# Substitutions in a nanobody designed against a Planctomycetota acylphosphatase

The target is an acylphosphatase from Planctomycetota, a small enzyme that hydrolyses acyl phosphates. The site spans a helix ending at Gly27, the following loop of Phe28, Lys29 and Leu30, a second helix carrying Glu52 and Asp59, and nearby strand and loop residues including Gln47, Ser84 and Arg85.

Target sequence: MFAVQVRYYGRVQGVGFRATARDTARGFKLGGWVRNEPDGTVLLHAQGPESEVEAFLADLHERMSRFITREERTSVAASDKFSSRFEILR

The binder is a 122-residue nanobody (VHH), numbered sequentially rather than by an antibody scheme.

Starting design: QVQLVESGGGLVQPGGSLRLSCAASGFIFSDYAMGWYRQAPGKQRELVARFLTEGRRYYADSVKGRFTISGDNAKNTVYLQMNSLKPEDTAVYYCNAFDGDYDPDIDSDDYWGQGTQVTVSS

A model of the two together, with the target as the first chain:
């Protein structure tokens, strides 16, 4: 099970980022979550087969690229709680 | 009963072209996120191309610009046009229908075809 977290910097809050991430995730066989961070960034967790996760991240970047100034990606351990469902967290 | 049947695979020289077809029966494929996967010997199955929402299409970086996914709703058929084929495109290609409603509390319905072999070699 491939799992990553991505922190998105830029004008990423208040622009529909989390809703777009959830919608984008519906096209791929993966689970995870996305939330706004107090520092103004967006943090995203995605896990699933590697090609599905990579495809999701690429599509999300394409859709939101005009709002993103920097991405910071970290490999993480997979979570049983979000193995097959993608949710918006508060 | 849902069936997906791939066709159009074969042996082709580098630089050549092939068009794969995936005929769907037992459902209207426009209700699913249709896609193509491939599996080369000794490797994991990988997503190659997929229809997405709002008319968007995904392509893996390794095939972008060379492969095109298309569909014909009247024929319940999805196609993969493969141009400028390379030896590294050699794989079994599978059609997949994904219902888009992945819920851990309910079994998701993925449908797979049996696969069609594509071999790119001189």
């Amino acid at each position: 099970m491939f799992a990553v977290q991505v922190r998105y910097y830029g004008r990423v809050q208040g622009v529909g980022f989390r809703a777009t991430a959830r919608d984008t995730a519906r096209g791929f066989k993966l689970g995870g979550w996305v939330r706004n961070e107090p520092d103004g960034t967006v943090l995203l967790h995605a896990q699933g087969p590697e090609s599905e996760v990579e495809a999701f991240l690429a599509d999300l970047h394409e859709r939101m690229s005009r709002f993103i100034t920097r991405e910071e990606r970290t490999s993480v351990a997979a979570s049983d709680k979000f193995s097959s469902r993608f949710e918006i967290l508060r | 009963q849902v069936q997906l049947v791939e066709s159009g695979g074969g042996l082709v020289q580098p630089g050549g072209s092939l068009r794969l077809s995936c005929a769907a029966s037992g459902f209207i494929f426009s209700d699913y996120a249709m896609g193509w996967y491939r599996q080369a010997p000794g490797k994991q199955r990988e997503l190659v191309a997929r229809f997405l929402t709002e008319g968007r299409r995904y392509y893996a970086d390794s095939v972008k610009g060379r492969f095109t996914i298309s569909g014909d709703n009247a024929k319940n058929t999805v196609y993969l046009q493969m141009n400028s084929l390379k030896p590294e495109d050699t794989a079994v290609y599978y059609c997949n229908a994904f219902d888009g409603d992945y819920d851990p509390d309910i079994d998701s319905d993925d449908y797979w075809g049996q696969g069609t072999q594509v071999t790119v070699s001189s």

All structures and outcomes here come from computational prediction, and none is measured in an assay. Each design is compared with the parent sequence, meaning the best one so far.

## Design 1: F29S, A33R, P104L

In the binder's CDR1, Phe29 and Ala33 have no stable contact with the target, while Pro104 in CDR3 rests on target Ser84. The three substitutions give a large predicted gain and form the new parent sequence.

Leu104 lies against target Met1, Leu30, Gly31, Gln47, Gly48 and Ser84, and forms a backbone hydrogen bond with Ser84. Arg33 reaches target Gly27, and Ser29 stays off the interface. Leucine offers a branched nonpolar side chain and the backbone NH that proline lacks, so it is a plausible main contributor, although it is not tested alone.

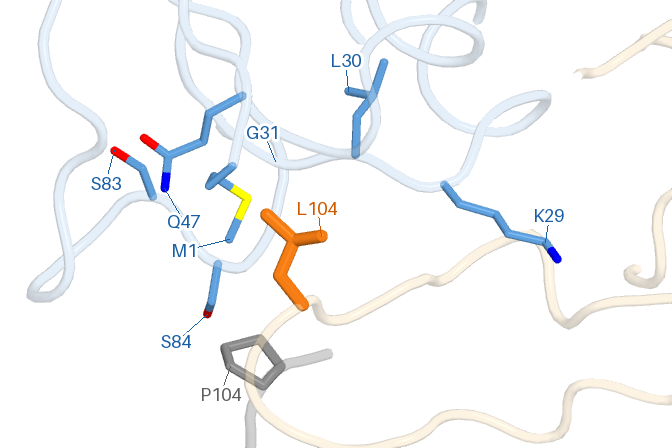
P104L near target Leu30, Gln47 and Ser84, with the old binder overlaid on the new pose, the old side chain gray, the new one orange and target residues blue. Throughout, dashed lines are the polar contacts of just the one model drawn; the text follows the consensus of the predictions, so the two can differ.

## Design 2: F98Y, G100Q, L104E

Within CDR3, Phe98 covers target Gly27, Phe28 and Lys29, Gly100 grazes target Arg26, and Leu104 occupies the patch around target Leu30. The result is a large predicted loss, with no reliable binding pose. Burying a charged glutamate at 104 could be costly, but the other two substitutions may share the blame.

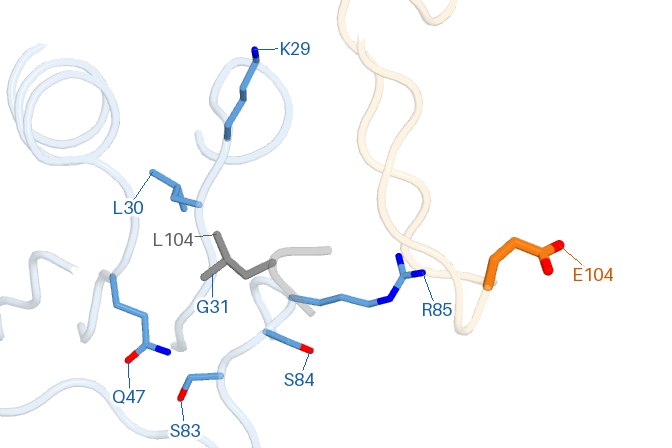
L104E overlaid on the parent pose, near target Leu30, Gln47 and Ser84.

## Design 3: Y58I

Tyr58 in CDR2 packs against target Phe28 and Ala55. Replacing it with isoleucine causes a large predicted loss. Ile58 keeps Phe28 but no longer reaches Ala55, and binder Thr53 and Arg56 lose contacts with target Asp23. A long, flat ring probably spans this surface better than a short branched chain.

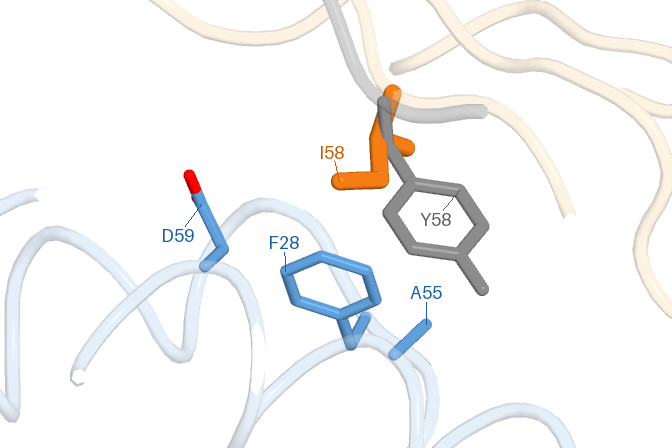
Y58I beside target Phe28, Ala55 and Asp59.

## Design 4: D103S

Asp103 in CDR3 hydrogen-bonds to target Ser84 and both packs against and forms a salt bridge with target Arg85. Serine here brings a predicted loss. It only brushes Ser84 and makes no contact with Arg85, which suggests that the carboxylate helps to anchor this end of the loop.

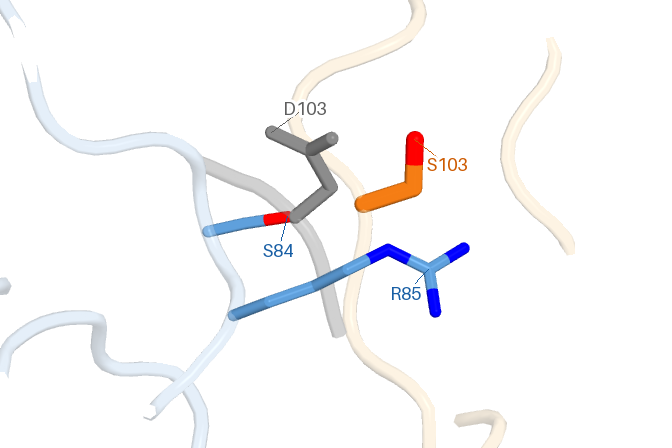
D103S with target Ser84 and Arg85.

## Design 5: D99P, D105S, D110E

Of these CDR3 aspartates, Asp99 has no lasting target contact, Asp105 leans on target Ser84, and Asp110 pairs with target Lys29. Together the substitutions yield a predicted gain, and all three pass into the parent sequence.

Glu110 preserves the salt bridge, Ser105 only skims Ser84, and Pro99 contacts nothing on the target. The contacts do not explain the gain, though a stiffer loop with less crowded negative charge is one possibility.

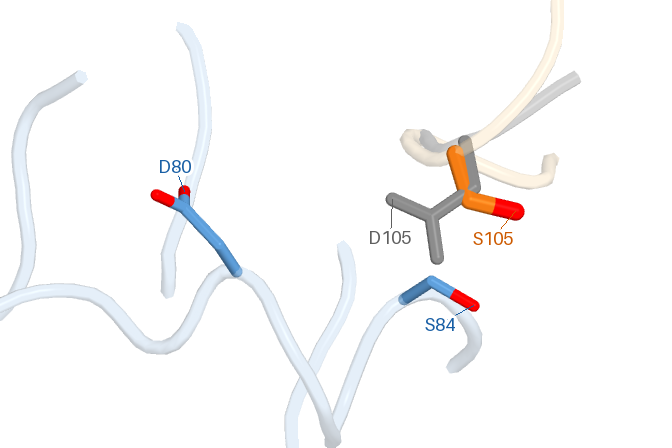
D105S near target Asp80 and Ser84.

## Design 6: G100D

Gly100 in CDR3 makes only glancing contact with target Ala25 and Arg26. With aspartate, the outcome is a predicted loss. Asp100 packs against Arg26 and forms a salt bridge with it, but binder Arg33 leaves target Gly27. An exposed ion pair may be worth too little to offset the extra bulk in this part of the loop.

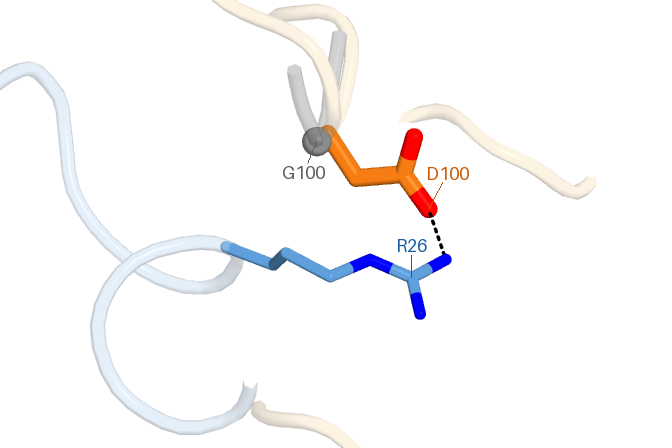
G100D next to target Arg26.

## Design 7: L52R, T53E, Y102V

In CDR2, Leu52 sits on target Gly27 and Phe28, and Thr53 hydrogen-bonds to target Asp23. Tyr102 in CDR3 lies along target Lys29. A large predicted loss follows, and the complex cannot be modelled with confidence. Arg52 would bring charge to a nonpolar contact, Glu53 could repel Asp23, and Val102 lacks the ring, so any of them may contribute.

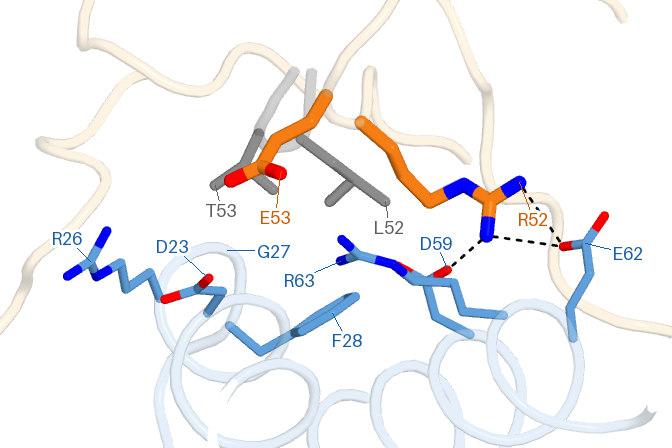
L52R and T53E near target Asp23, Gly27, Phe28 and Asp59.

## Design 8: R33G, Y102R, S105I

Binder Arg33 rests on target Gly27, Tyr102 on target Lys29, and Ser105 lightly on target Ser84. This combination registers a predicted loss. None of the new residues holds a stable contact, and the salt bridges from binder Arg50 to target Glu52 and from binder Asp101 to target Arg85 disappear. Lost packing is a likely cause, and arginine at 102 may also be unwelcome near the positive Lys29.

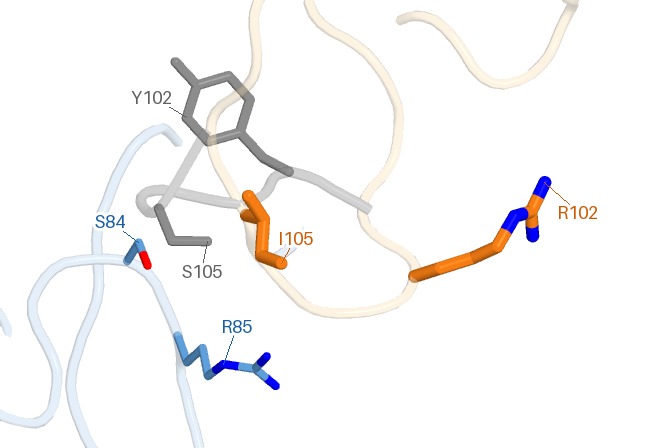
Y102R and S105I near target Ser84 and Arg85, with the old binder overlaid on the new pose.

## Design 9: G100A

Gly100, at the fringe of target Ala25 and Arg26, now gains a methyl group. The prediction is essentially unchanged, and the parent sequence keeps glycine. Ala100 still only grazes Arg26, and some contacts shift elsewhere, including the loss of binder Asp101's salt bridge to target Arg85. A very small side chain appears to be tolerated without adding anything.

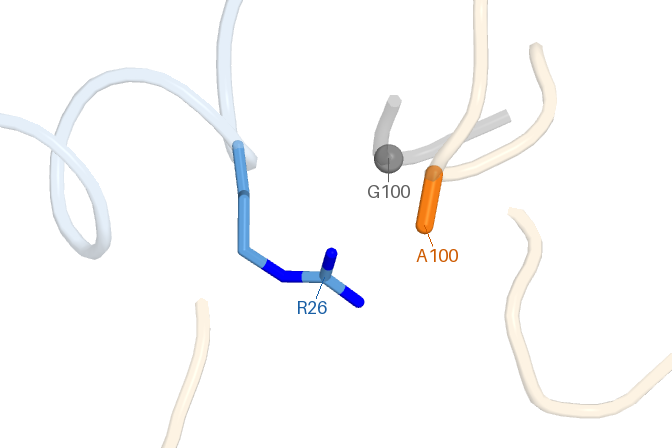
G100A next to target Arg26.

## Design 10: R33D, R56K, Y102H

Binder Arg33 and Tyr102 contact target Gly27 and Lys29, respectively. Arg56 in CDR2 forms a salt bridge with target Asp59 and packs against target Arg63 despite their like charges. The design shows a large predicted loss and has no dependable pose. Lysine keeps the charge at 56 but lacks arginine's flat guanidinium group, which may matter, as may the charge reversal at 33 or the smaller ring at 102.

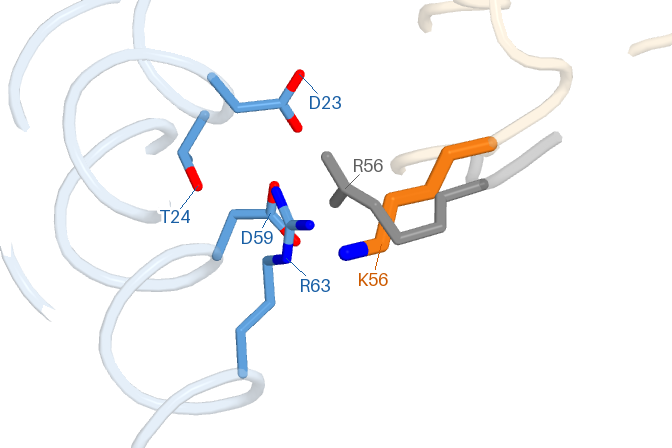
R56K overlaid on the parent pose, near target Asp23, Asp59 and Arg63.

## Design 11: Y58F, N96V, F98Y

In the current parent sequence, Tyr58 touches target Ala55, Asn96 hydrogen-bonds to target Lys29, and Phe98 covers target Gly27 through Lys29. These substitutions produce a large predicted loss.

Phe58 retains Ala55, but Val96 cannot make the side-chain hydrogen bond, and Tyr98 leaves its patch for a faint contact with target Glu52. Binder Tyr37 also loses its hydrogen bond to Lys29. Disruption around that lysine is the likeliest explanation, although no substitution is isolated.

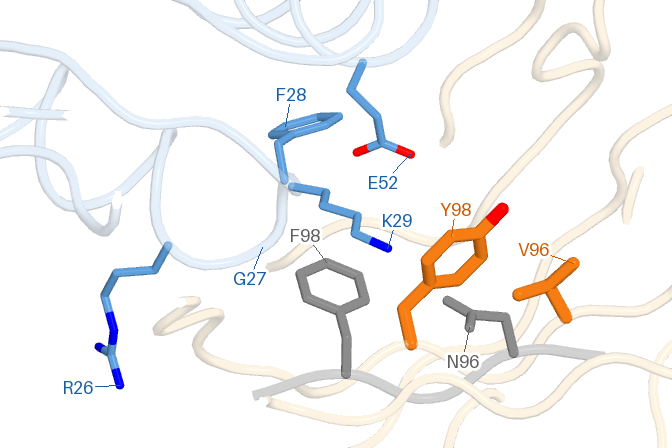
F98Y and N96V near target Gly27, Phe28, Lys29 and Glu52.

## Design 12: G100I

Isoleucine replaces the CDR3 glycine that skirts target Ala25 and Arg26. The effect is a predicted loss. Ile100 makes only marginal contact with target Arg26 and Gly27, while binder Arg33 and Leu52 both come off Gly27. Since charged and nonpolar side chains larger than alanine each fare poorly, size is probably the constraint.

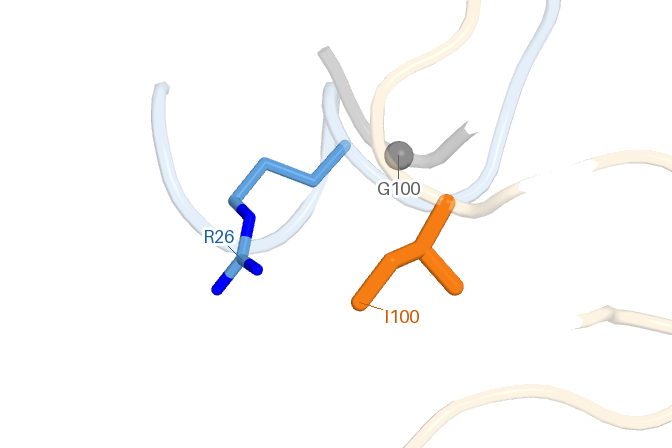
G100I next to target Arg26.

## Design 13: E54G, R56S, E110A

Binder Glu54, Arg56 and Glu110 form salt bridges with target Arg63, Asp59 and Lys29, respectively, and Glu54 also lies near the like-charged target Asp23. Removing these charges leads to a large predicted loss, leaving no credible pose. The ion pairs probably help to orient the binder, though their individual worth is unresolved.

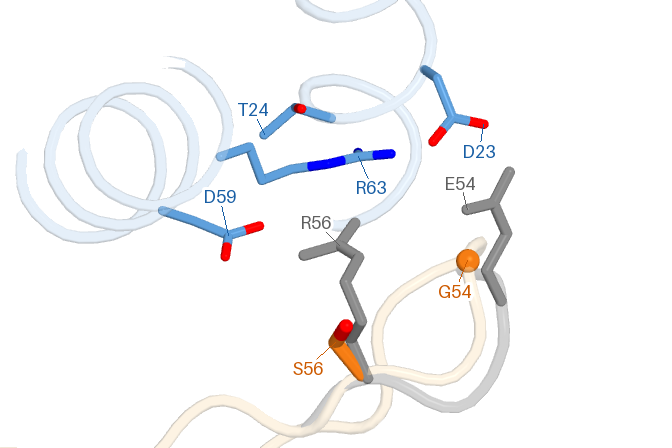
R56S and E54G overlaid on the parent pose, near target Asp23, Asp59 and Arg63.

## Design 14: G55D

Gly55 in CDR2 has no persistent contact with the target. Aspartate delivers a predicted gain and joins the parent sequence.

Asp55 makes no stable contact either, so the effect seems indirect. Binder Thr53 and Glu54 lose their contacts with target Asp23, which removes a like-charge pairing along with a hydrogen bond. In the framework, Tyr37 now packs on target Lys29 and Leu47 gains a backbone hydrogen bond to target Ser51. A small repositioning of CDR2 may be responsible.

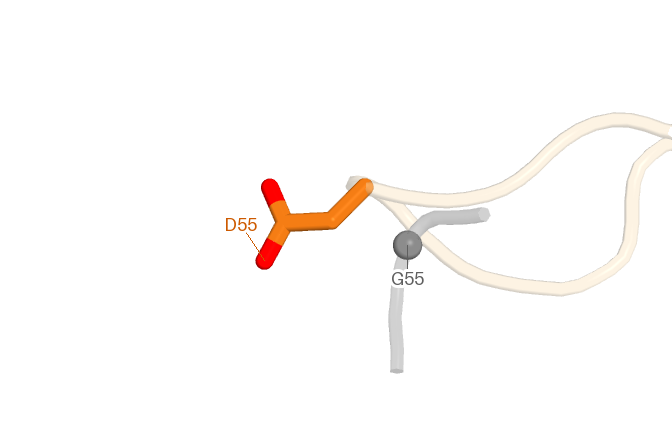
G55D, with no target residue near enough to be drawn.

## Design 15: N96S, Y102F, D103T

Binder Asn96 and Tyr102 both engage target Lys29, and Asp103 holds target Ser84 and Arg85. The set incurs a large predicted loss. Phe102 still packs on Lys29 and adds Ser84, and Thr103 keeps contact with Ser84 and Arg85. However, the hydrogen bond at 96 and the salt bridge at 103 are gone, and retained packing apparently cannot replace them.

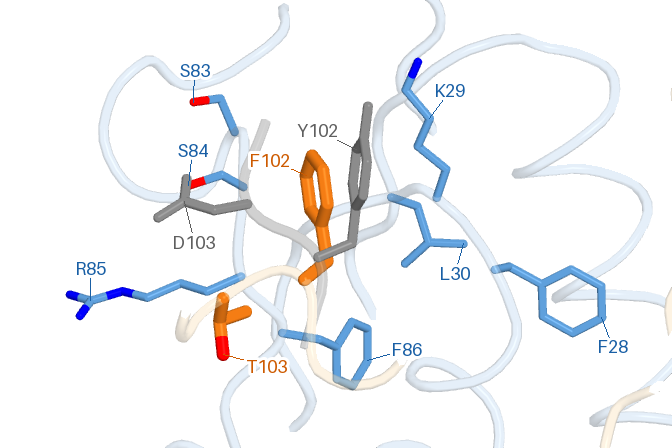
Y102F and D103T near target Lys29, Ser84 and Arg85.

## Design 16: R33I, S105Y, I106S

Binder Arg33 lies on target Gly27 near the like-charged target Arg26, Ser105 brushes target Ser84, and Ile106 has no stable contact. The net result is a predicted loss.

Ile33 keeps Gly27 and Ser106 stays off the target. Tyr105 packs on target Met1 and Ser84 and hydrogen-bonds to target Gln47 and the Ser79 backbone, while the framework contacts gained in design 14 vanish. The new contacts do not account for the outcome, and a richer set of them is evidently no guarantee of improvement.

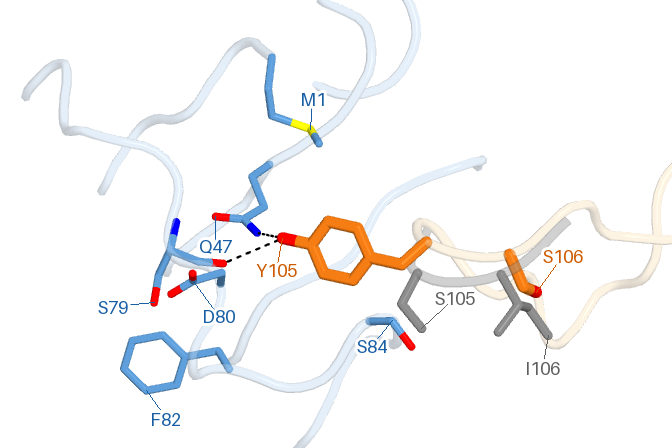
S105Y and I106S near target Met1, Gln47, Ser79 and Ser84.

## Design 17: R33F, L52Y, D103N

Binder Arg33 contacts target Gly27, Leu52 contacts both Gly27 and target Phe28, and Asp103 pairs with target Arg85 and Ser84. Here the predicted loss is large. Phe33 and Tyr52 both rest on Gly27, and Tyr52 hydrogen-bonds to its backbone but gives up Phe28. Asn103 loses Arg85, much as serine does. The missing charge probably contributes, and the two new rings may crowd the helix end.

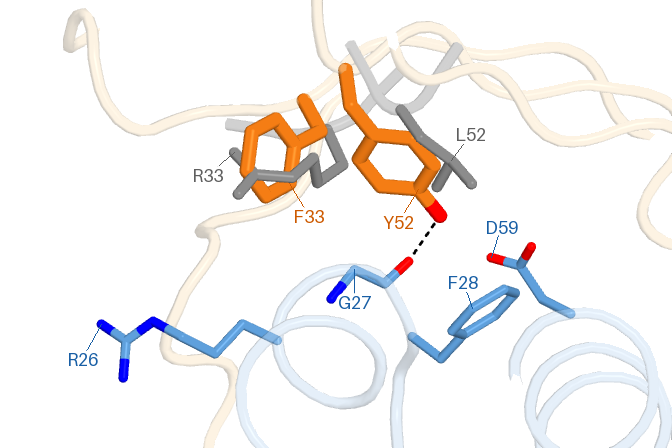
L52Y and R33F near target Arg26, Gly27, Phe28 and Asp59.

## Design 18: D31Y, Y102F, L104P

Asp31 in CDR1 just reaches target Arg26, Tyr102 lies on target Lys29, and Leu104 fills the patch at target Leu30, Gln47, Gly48 and Ser84. Changing all three gives a large predicted loss. None of the replacements keeps a stable contact. Because Phe102 can pack on Lys29 in design 15, the return to proline at 104 is the more likely source of the disruption.

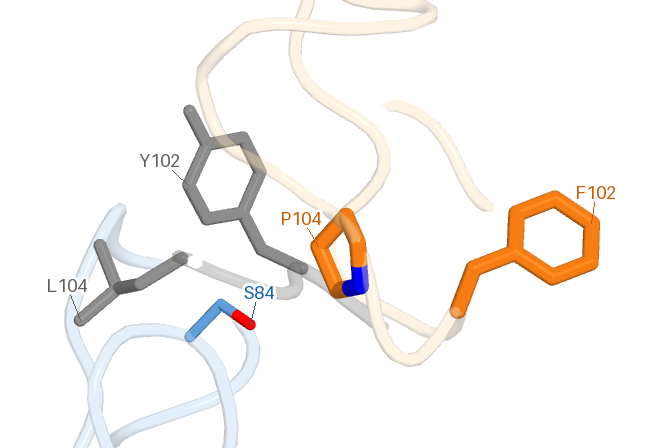
L104P and Y102F near target Ser84, with the old binder overlaid on the new pose.

## Design 19: R57T, D101E, S105G

Arg57 in CDR2 makes no lasting contact. In CDR3, Asp101 holds target Arg85 through a salt bridge and a backbone hydrogen bond, and Ser105 skims target Ser84. The outcome is a large predicted loss. All three new residues lack stable contacts, and binder Leu104 loses its backbone bond to Ser84. The longer glutamate or the more flexible glycine may unsettle the loop, even though its charge is unchanged.

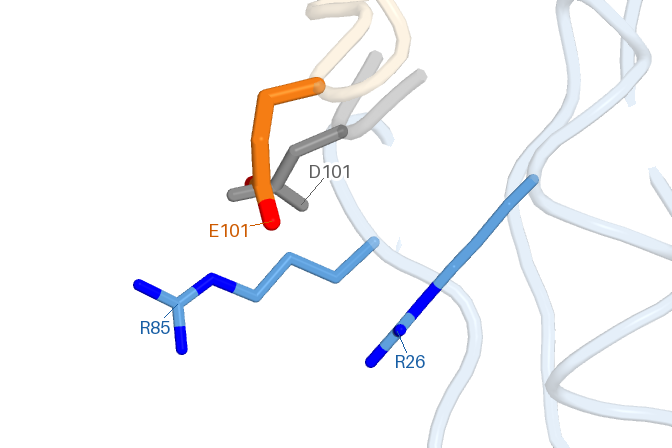
D101E near target Arg26 and Arg85.

## The resulting sequence

Design 14 is the best overall, with a large predicted gain over the start and a confidently modelled interface. It carries F29S, A33R, G55D, D99P, P104L, D105S and D110E.

Final sequence: QVQLVESGGGLVQPGGSLRLSCAASGFISSDYRMGWYRQAPGKQRELVARFLTEDRRYYADSVKGRFTISGDNAKNTVYLQMNSLKPEDTAVYYCNAFPGDYDLSIDSDEYWGQGTQVTVSS

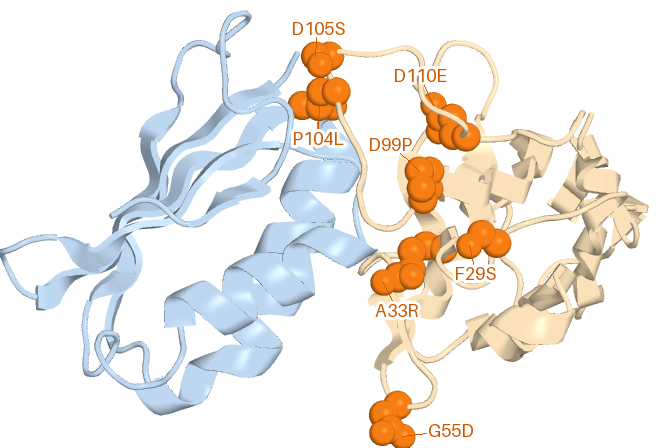
The final complex, with the target pale blue, the binder pale orange and side chains that differ from the start as orange spheres.

## What the predictions favor at this site

The predictions favor nonpolar packing over target Gly27 and Phe28, supplied by binder Leu47, Leu52, Phe98 and an aromatic ring at 58, with Arg33 at the edge. Target Lys29 is surrounded by hydrogen bonds from binder Tyr37 and Asn96, the ring of Tyr102, and an acidic residue at 110.

On one flank, the favored CDR3 has leucine at 104, with a nonpolar side chain against target Leu30 and a backbone bond to target Ser84, and aspartates at 101 and 103 facing target Arg85. On the other, binder Arg50 and Arg56 complement target Glu52 and Asp59, and Asp55 helps without touching the target. Single substitutions support Asp55, Tyr58, Asp103 and a small residue at 100, while the other preferences rest on combined changes or modelled contacts.

The predictions disfavor side chains larger than alanine at 100, a short branched residue at 58, and loss of the charge at 103. They also fall in combinations that put proline or glutamate at 104, strip the salt bridges, or remove the hydrogen bond at 96. New contacts at the rim do not compensate when established ones are lost.